# Antibody variants against the PhiH1 repressor

The target is the PhiH1 repressor, possibly just one domain of it: MRLSGSWQSVWDDRILEWMRENEGTGTPKEVHDSGLVRVSRTQVGRRMKKLAENGLLTHVGNGAYVITDEGKAYLDEEYDAEEGVYINGSGPTEPSTSADAETNDV

The starting design is an antibody Fv: VH: QVQLVQSGAEVRKPGASVTVSCKTSGYTFTESFIVWVRQAPGQGLEWMGVINLDKGYSYFAQKFKGRVTLTRDTSTSTVFMELSSLRSDDTAIYYCARDLQIQEGGSYTDALDFWGQGTLVTVSS VL: DIVMTQSPLSLPVTPGEAASISCRSSQSLVNDDGLNVLDWYLQKPGQSPQLLIYLASNRYTGVPHRFSGSGSGTEFTLKISRVEAEDVGVYYCMQSYGPGTFGQGTKVEIK

This is the structural model for those sequences.
């Protein structure tokens, strides 16, 4: 069972699932146009902003968001969205000093 | 005093890859987003993608997904744009630009307030 | 994608004359905070683009007061009250409501 936060709505999991399947990225328009949620594009945008405020998405400007490691972990039952912590040693095992960051550093 | 300085012109054959660098100065590197925009000869401007320099996440226009990679080197305050599988219609000037974000006391905007000088990439047989 | 349509595409002006450029979007650019997410850029010959106006009507720092932006929703206008020789170039509107898209550009030149 996913450990959802009290700040979440019923649509948040569908948004996160779509994001993960869409190469980790998305806009409120893309999510809304997917047909997975039955709320307006504006409401999708409000939820995505709330998800970013709680660390499950990251805003990259121009209405675009990227799912975070925490967002993926939440979907996999490895992160507690209410407490904002990983569950039972589920957290990242690698320091960022390795070459395995989400982006390629040069 | 904000400055974005790009690497020099490049020539490539179709099918190759190219990397353009964008070195920033005059502000805190990790607090900005960098956008890449290109302009084919005699044509208008085309938005390509953005990188969040704090966390390193990127987002791309659909046209460029799968061919563009954005990376950063925080120690040198430099952003890199790699475009792969080049075609002749990728011949363009490539710009990096800083996302303004929030100005003090103002509203959020993704307007592009500082631009690099541009880098010509020519793709020809 | 949000389509941005500029008119006119070419605008010859006499020095000291006013100029007006329109920009129309394929959907409303009003965001959830009630702001019109539309920006204006000038690209002078041989130069990188430079920001003139952001959020439809805010003049960017250092931009001369002869430049002004207006409009809302899907219709936007850039005005130059008295065109000077240094204002020559191509003017672009861009929406940043979503992933950016530019208008086709309006070439302003002295006739």
């Amino acid at each position: 069972m996913r450990l959802s936060g009290s700040w979440q709505s019923v649509w948040d999991d569908r948004i996160l699932e779509w994001m993960r399947e869409n190469e980790g990225t998305g806009t409120p328009k893309e999510v809304h146009d997917s047909g997975l949620v039955r709320v307006s594009r504006t409401q999708v945008g409000r939820r995505m902003k709330k998800l970013a405020e709680n660390g499950l998405l990251t805003h990259v400007g121009n209405g675009a968001y990227v799912i975070t490691d925490e967002g993926k972990a939440y979907l996999d039952e490895e992160y507690d969205a209410e407490e904002g912590v990983y569950i039972n040693g589920s957290g990242p095992t690698e320091p960022s000093t390795s070459a395995d960051a989400e982006t390629n550093d040069v | 005093q904000v400055q974005l300085v790009q690497s020099g012109a490049e020539v490539r054959k179709p099918g190759a890859s190219v990397t353009v660098s964008c070195k920033t100065s005059g502000y805190t590197f990790t607090e900005s987003f960098i956008v890449w925009v290109r302009q084919a000869p005699g044509q208008g401007l085309e938005w390509m993608g953005v990188i969040n320099l704090d966390k390193g996440y990127s987002y791309f226009a659909q046209k460029f997904k799968g061919r563009v990679t954005l990376t950063r080197d925080t120690s040198t305050s430099t952003v890199f744009m790699e475009l792969s599988s080049l075609r002749s219609d990728d011949t363009a000037i490539y710009y990096c630009a800083r996302d303004l974000q929030i100005q003090e006391g103002g509203s959020y905007t993704d307007a592009l307030d500082f631009w690099g000088q541009g880098t010509l990439v020519t793709v020809s047989s | 994608d949000i389509v941005m349509t500029q008119s006119p595409l070419s605008l010859p002006v006499t020095p000291g004359e006013a100029a007006s450029i329109s920009c129309r979007s394929s959907q409303s650019l009003v965001n959830d905070d009630g702001l019109n997410v539309l920006d204006w850029y000038l690209q002078k010959p041989g130069q990188s683009p430079q920001l003139l106006i952001y959020l439809a009507s805010n003049r960017y720092t250092g931009v001369p007061h002869r430049f002004s932006g207006s409009g809302s929703g899907t219709e936007f206008t850039l005005k130059i009250s008295r065109v000077e020789a240094e204002d020559v170039g191509v003017y672009y509107c861009m929406q940043s409501y979503g992933p950016g898209t530019f208008g086709q550009g309006t070439k302003v030149e002295i006739k």

Every structure here is modelled, and every effect on binding is computed rather than measured. Numbering runs sequentially along each chain, not by an antibody scheme. Antibody residues carry VH or VL; all others belong to the target.

VH covers two target strands and the turn between them. VH Phe33, Val50 and Asn52 gather around Val60, while VH Trp47, VH Asp110 and VL Gly98 meet Asn62 in the turn. VH Tyr59 hydrogen-bonds to Glu30, and other VH residues reach the target's tail at Glu102, Asn104 and Asp105. VL engages Arg41 on a helix. This design is the first baseline.

## 1. VL Asp32Glu/Asn58Thr

VL Asp32, in CDR-L1, forms a salt bridge with Arg41, while VL Asn58 in CDR-L2 has no stable contact. The variant is a poorer predicted binder and is dropped. VL Glu32 lies against Gly45, and VL Thr58 stays clear of the target. The lost salt bridge may be the cost, but the two changes cannot be separated.

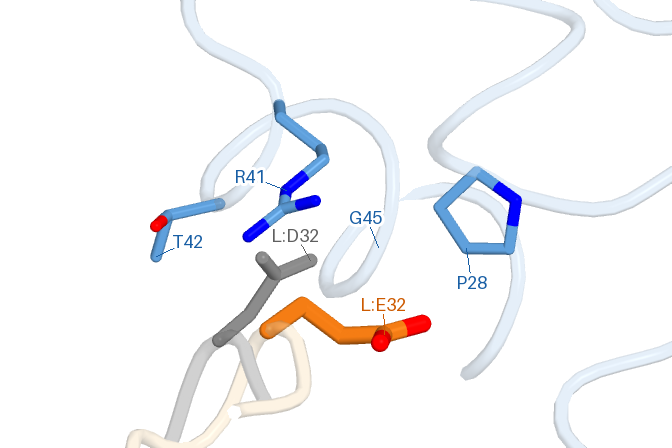
VL Asp32Glu near Pro28, Arg41, Thr42 and Gly45, with the old binder laid onto the new pose (old side chain gray, new orange, target blue). Throughout, dashed lines are the polar contacts of just the one model drawn; the description keeps to bonds found in a majority of the models.

## 2. VL Asp32Glu/Pro99Gly

The same change to Arg41's partner comes with one at VL Pro99, which rests on Thr27 from CDR-L3. This pair makes a better predicted binder and becomes the baseline. VL Glu32 lies along Gly45 and Arg46, and VL Gly99 bonds backbone to backbone with Asn62, replacing the bond from VL Gly98. VH Asp99 also bonds to Asn62, and VL Ile2 and Gln27 meet Lys29. Glycine supplies the backbone NH that proline lacks, which plausibly helps, though neither change is isolated here.

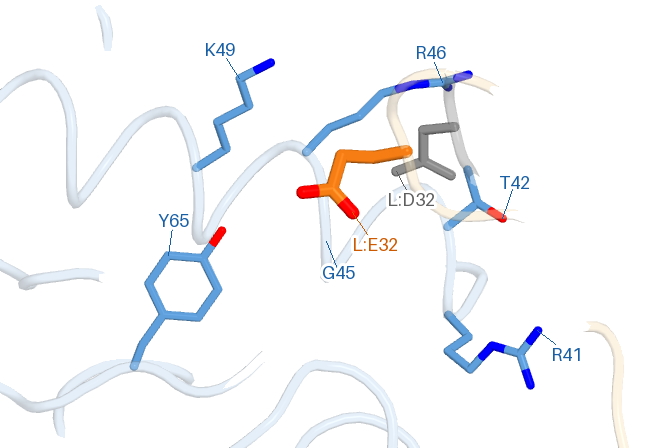
VL Asp32Glu with Arg41, Thr42, Gly45, Arg46, Lys49 and Tyr65.

## 3. VH Asp99Asn

VH Asp99, in CDR-H3, hydrogen-bonds to Asn62. The amide gives a better predicted binder, and we carry it forward. VH Asn99 has no stable contact itself, but VL Ser96 now bonds to Asn62, VH Val50 takes over Gly61 from VH Asp110, and VL Glu32 reaches Lys49. Removing a charge beside the uncharged turn may make it easier to bury.

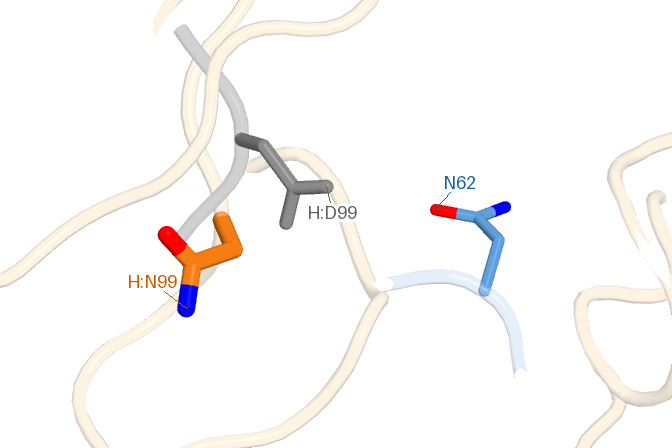
VH Asp99Asn and the target's Asn62.

## 4. VH Asp54Glu

VH Asp54 sits in CDR-H2 without a lasting target contact. Predicted binding is about the same, so the baseline stays. The longer acid finds no partner either.

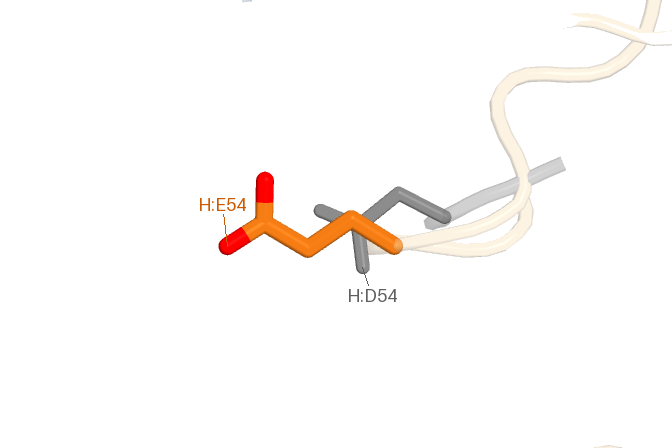
VH Asp54Glu, with no target residue close enough to draw.

## 5. VH Gln101Arg

VH Gln101, in CDR-H3, makes no consistent contact. Arginine leaves predicted binding essentially level and is not kept. It too stays off the target, so its charge presumably has little to act on.

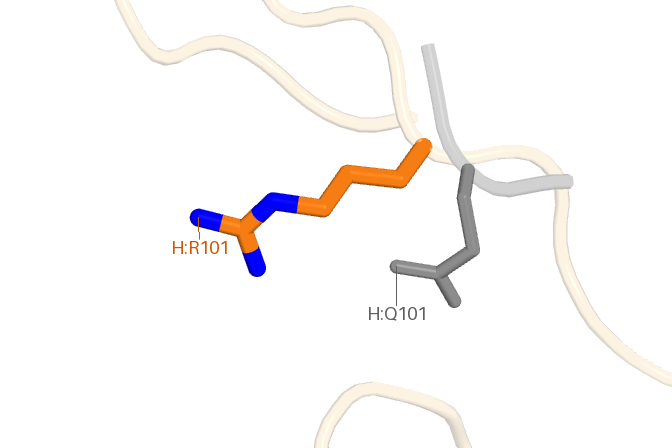
VH Gln101Arg, with no target residue within drawing range.

## 6. VL Asp33Ser/Met94Ile/Gly98Arg

VL Asp33 forms a salt bridge with Lys49. In CDR-L3, VL Met94 grazes Asn62, and VL Gly98 grazes Thr27 and Asn62. The result is a far poorer predicted binder, and we discard it. VL Arg98 lies on Thr27 and Lys29 and pairs with Glu30, but VL Ser33 only brushes Lys49, VL Ile94 loses contact, and VH Val50 leaves Gly61. Losing the Lys49 bridge and putting a positive charge beside Lys29 are both plausible costs.

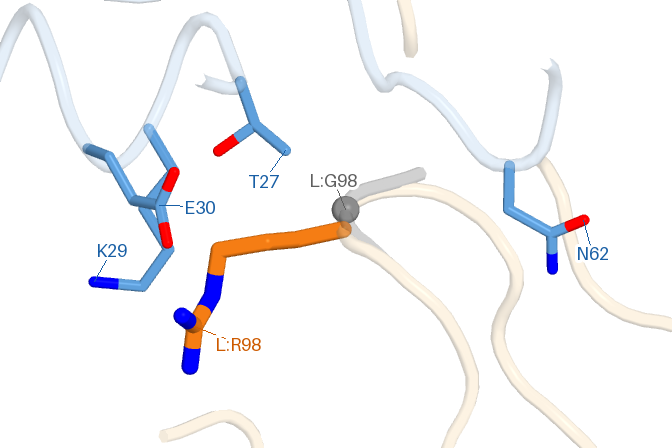
VL Gly98Arg with Thr27, Lys29, Glu30 and Asn62.

## 7. VH Ser58Thr

VH Ser58, in CDR-H2, skims Thr25 and Val60. The variant is neither a better nor a poorer predicted binder, and the baseline holds. Threonine skims the same pair, its methyl apparently adding little.

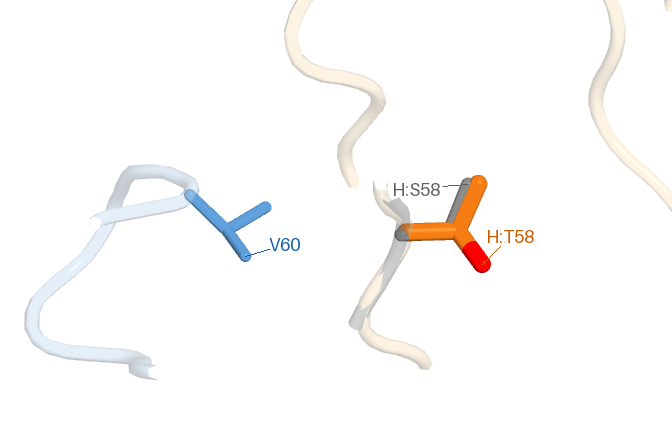
VH Ser58Thr beside Val60.

## 8. VL Gly99Glu

VL Gly99 hydrogen-bonds to Asn62 through its backbone. Glutamate yields a poorer predicted binder and is set aside. It hardly reaches Asn62, and although VL Gly98 picks up a backbone bond there, VL Ser96 loses its bond and VH Val50 leaves Gly61. A side chain here probably disturbs the loop's close fit to the turn.

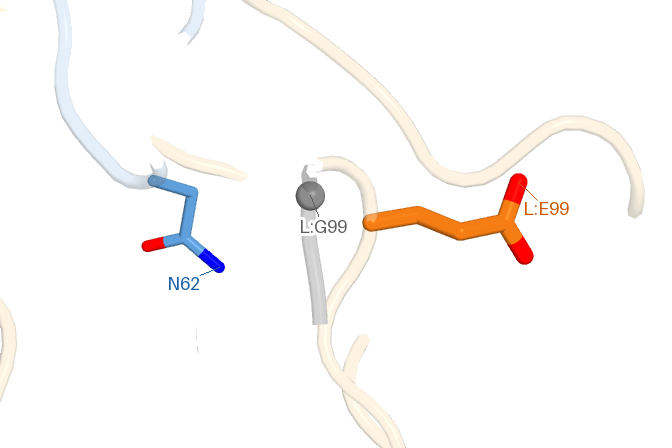
VL Gly99Glu next to Asn62.

## 9. VH Phe33Tyr/VH Asn52Arg/VL Gly99Arg

VH Phe33, in CDR-H1, rests on Gly61. VH Asn52 touches Val60 and bonds to the His59 backbone, and VL Gly99 holds Asn62. Together the changes make a much poorer predicted binder, which is dropped. VH Tyr33 covers Val60 and Gly61, and VH Arg52 keeps the old contacts while adding a bond to Thr58. VL Arg99, however, trades Asn62 for a salt bridge with Glu30, and VH Tyr59 loses its packing there. Variant 8 makes the missing glycine a suspect, without clearing the VH changes.

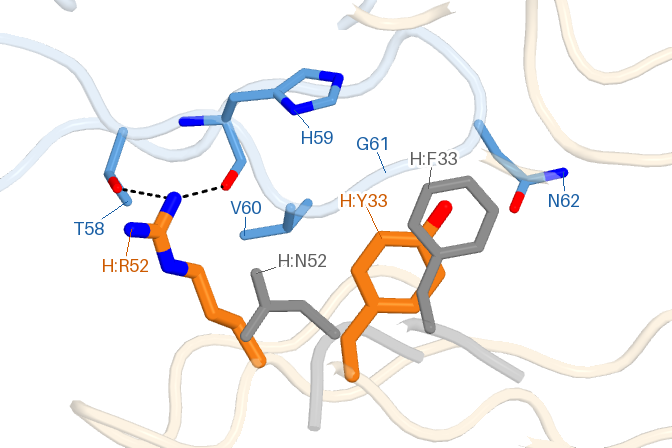
VH Asn52Arg/Phe33Tyr with Thr58, His59, Val60, Gly61 and Asn62.

## 10. VL Ser96Lys/Gly98Tyr

VL Ser96, in CDR-L3, touches and hydrogen-bonds to Asn62, while VL Gly98 lightly meets Thr27 and Asn62. This is a poorer predicted binder, so the baseline stands. VL Tyr98 lies against Lys29 and bonds to Arg41, but VL Lys96 merely grazes Asn62 and Gly63. VH Asn99 bonds to Asn62 instead, and VH Val50 shifts from Gly61 to Val60. The added bulk may unseat the turn.

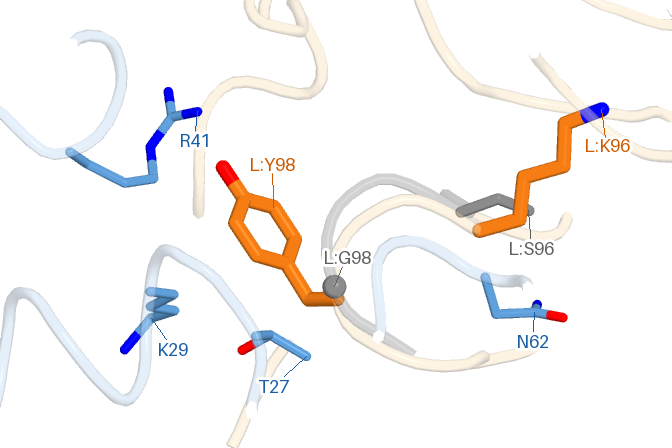
VL Gly98Tyr/Ser96Lys with Thr27, Lys29, Arg41 and Asn62.

## 11. VH Tyr57His/VH Gln101Arg/VL Gly98Ala

VH Tyr57, in CDR-H2, lies across Thr58 and Val66. VH Gln101 is free of the target, and VL Gly98 is just within reach of Thr27 and Asn62. A better predicted binder emerges and becomes the baseline. VH His57 keeps both strand contacts, VH Arg101 remains unengaged, and VL Ala98 meets Lys29. VL Glu32 leaves Lys49, and VL Ser96 packs less on Asn62 but keeps its bond. Since the arginine alone made little difference, the smaller ring or the added methyl is the likelier source of the gain.

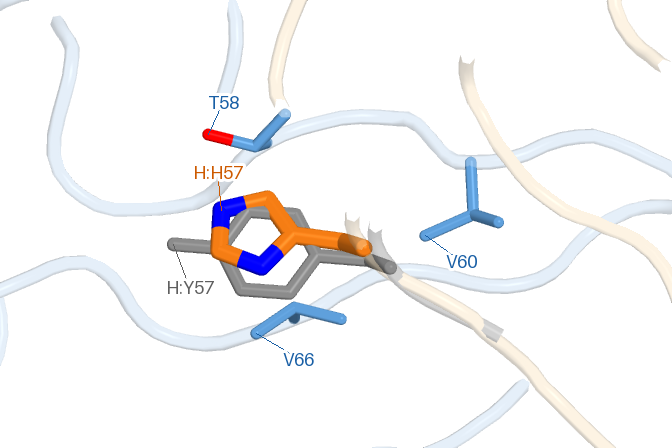
VH Tyr57His with Thr58, Val60 and Val66.

## 12. VL Glu32Asp/Ser96Asp/Gly99Asp

VL Glu32 lies along Gly45 and Arg46, while VL Ser96 and Gly99 both bond to Asn62. With three aspartates, the variant is a far poorer predicted binder and is discarded. The model cannot place it with confidence, so no new contacts can be read. Two acids crowded around the neutral Asn62 could be responsible.

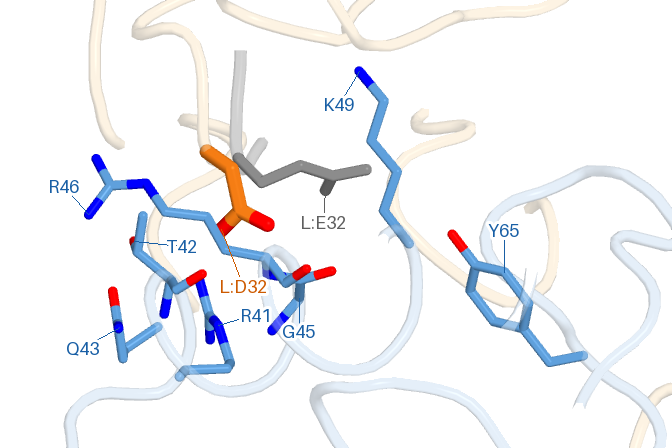
VL Glu32Asp laid onto the earlier design's pose, with Arg41, Thr42, Gln43, Gly45, Arg46, Lys49 and Tyr65.

## 13. VL Glu32Asp

Here only VL Glu32, against Gly45 and Arg46, is changed. Shortening it gives a poorer predicted binder, so glutamate stays. Aspartate touches the same two residues, and the contacts do not explain the difference. Extra reach toward the basic helix may matter.

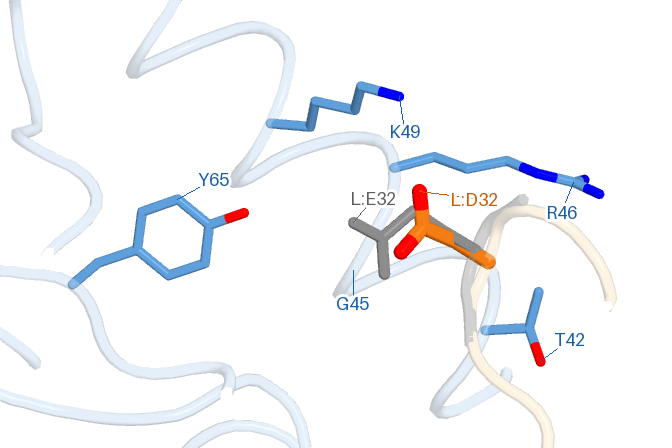
VL Glu32Asp with Thr42, Gly45, Arg46, Lys49 and Tyr65.

## 14. VH Ser58Thr

In this baseline VH Ser58 brushes Thr25, Val60 and Val66. Predicted binding hardly moves, and serine is retained. Threonine makes the same glancing contacts, while VH Phe33 loses its packing on Val60 and VH Asp110 on Asn62, apparently at little cost.

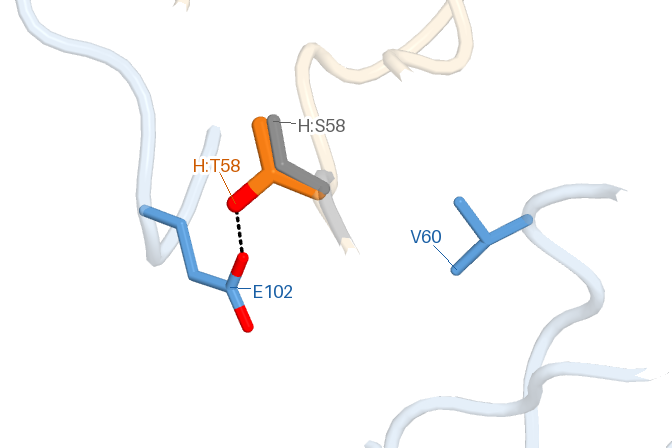
VH Ser58Thr with Val60 and Glu102.

## 15. VH Phe33Gly/Lys55Glu/Tyr108Glu

VH Phe33 covers Val60 and Gly61, VH Lys55 in CDR-H2 touches Thr58, and VH Tyr108 in CDR-H3 packs against and bonds to His59. The variant is a comparable predicted binder and is not adopted. VH Gly33 and Glu108 lose contact and VH His57 leaves Thr58, but VH Glu55 bonds to Thr58 and VL Glu32 regains Lys49. Either the two rings contribute less than their contacts suggest, or the gains offset their loss.

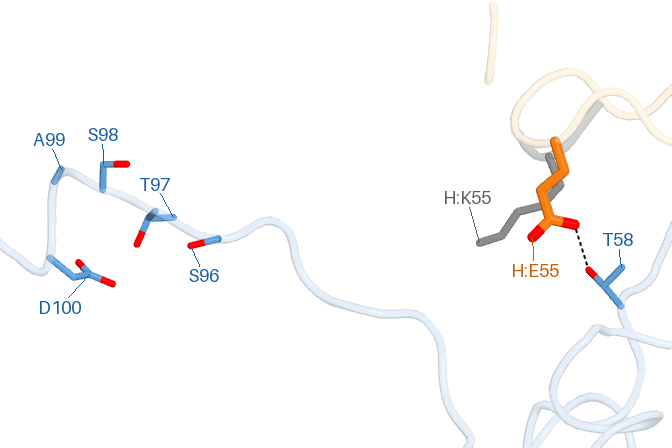
VH Lys55Glu with the target's Thr58, Ser96, Thr97, Ser98, Ala99 and Asp100.

## 16. VL Ser96Arg

VL Ser96 hydrogen-bonds to Asn62. Arginine makes a poorer predicted binder, leaving the baseline in place. It lies against Asn62 without that bond. VH Asn99 gains a bond there, but VH Asp110 loses its bond to the Asn62 backbone, VH Tyr108 its bond to His59, and VH Val50 its contact with Gly61. As with lysine, a long basic side chain seems to disrupt the fit.

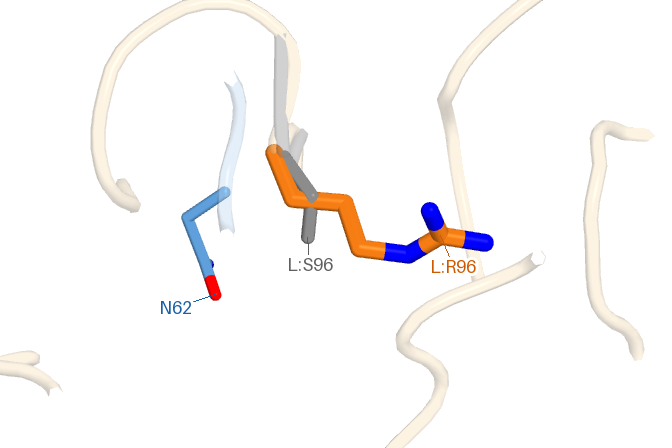
VL Ser96Arg against Asn62.

## The best design and what the target wants

Variant 11 is the best overall: VH: QVQLVQSGAEVRKPGASVTVSCKTSGYTFTESFIVWVRQAPGQGLEWMGVINLDKGHSYFAQKFKGRVTLTRDTSTSTVFMELSSLRSDDTAIYYCARNLRIQEGGSYTDALDFWGQGTLVTVSS VL: DIVMTQSPLSLPVTPGEAASISCRSSQSLVNEDGLNVLDWYLQKPGQSPQLLIYLASNRYTGVPHRFSGSGSGTEFTLKISRVEAEDVGVYYCMQSYAGGTFGQGTKVEIK

It carries VH Tyr57His/Asp99Asn/Gln101Arg and VL Asp32Glu/Gly98Ala/Pro99Gly. It is a far better predicted binder than the start, with a confidently modelled interface.

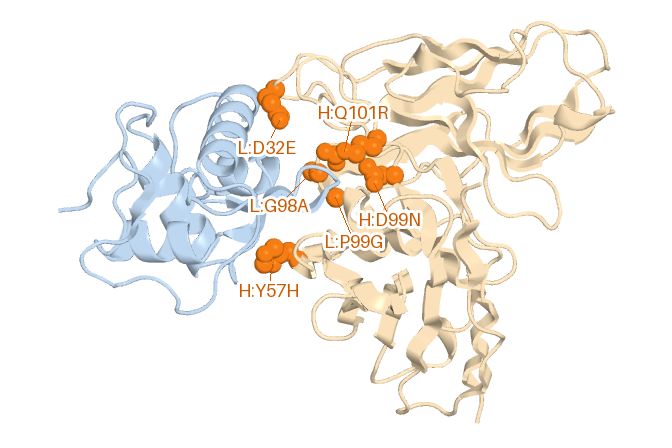
The final complex, target pale blue and binder pale orange, with side chains that differ from the start as orange spheres.

The predictions favor a close, largely uncharged fit around Asn62: glycine at VL 99 for backbone bonding, a small hydrogen-bonding serine at VL 96, and asparagine over aspartate at VH 99. VH Trp47, Val50 and Asp110 complete that pocket. Along the basic helix they favor acids, with glutamate over aspartate at VL 32 and VL Asp33 paired with Lys49, though the latter is never changed alone. VL Tyr97 holds Arg41, and a small VL Ala98 fits beside Lys29.

Across the strands, the best design uses VH Asn52 on the His59 backbone and a ring at VH 57 over Thr58 and Val66, with VH Tyr59 bonding to Glu30 nearby. The rings at VH 33 and 108 may be replaceable, and the changes tried at VH 54, 58 and 101 matter little on their own. Above all, the predictions argue against bulky or charged side chains at VL 96, 98 and 99: every variant carrying one is a poorer predicted binder, even when it adds a salt bridge.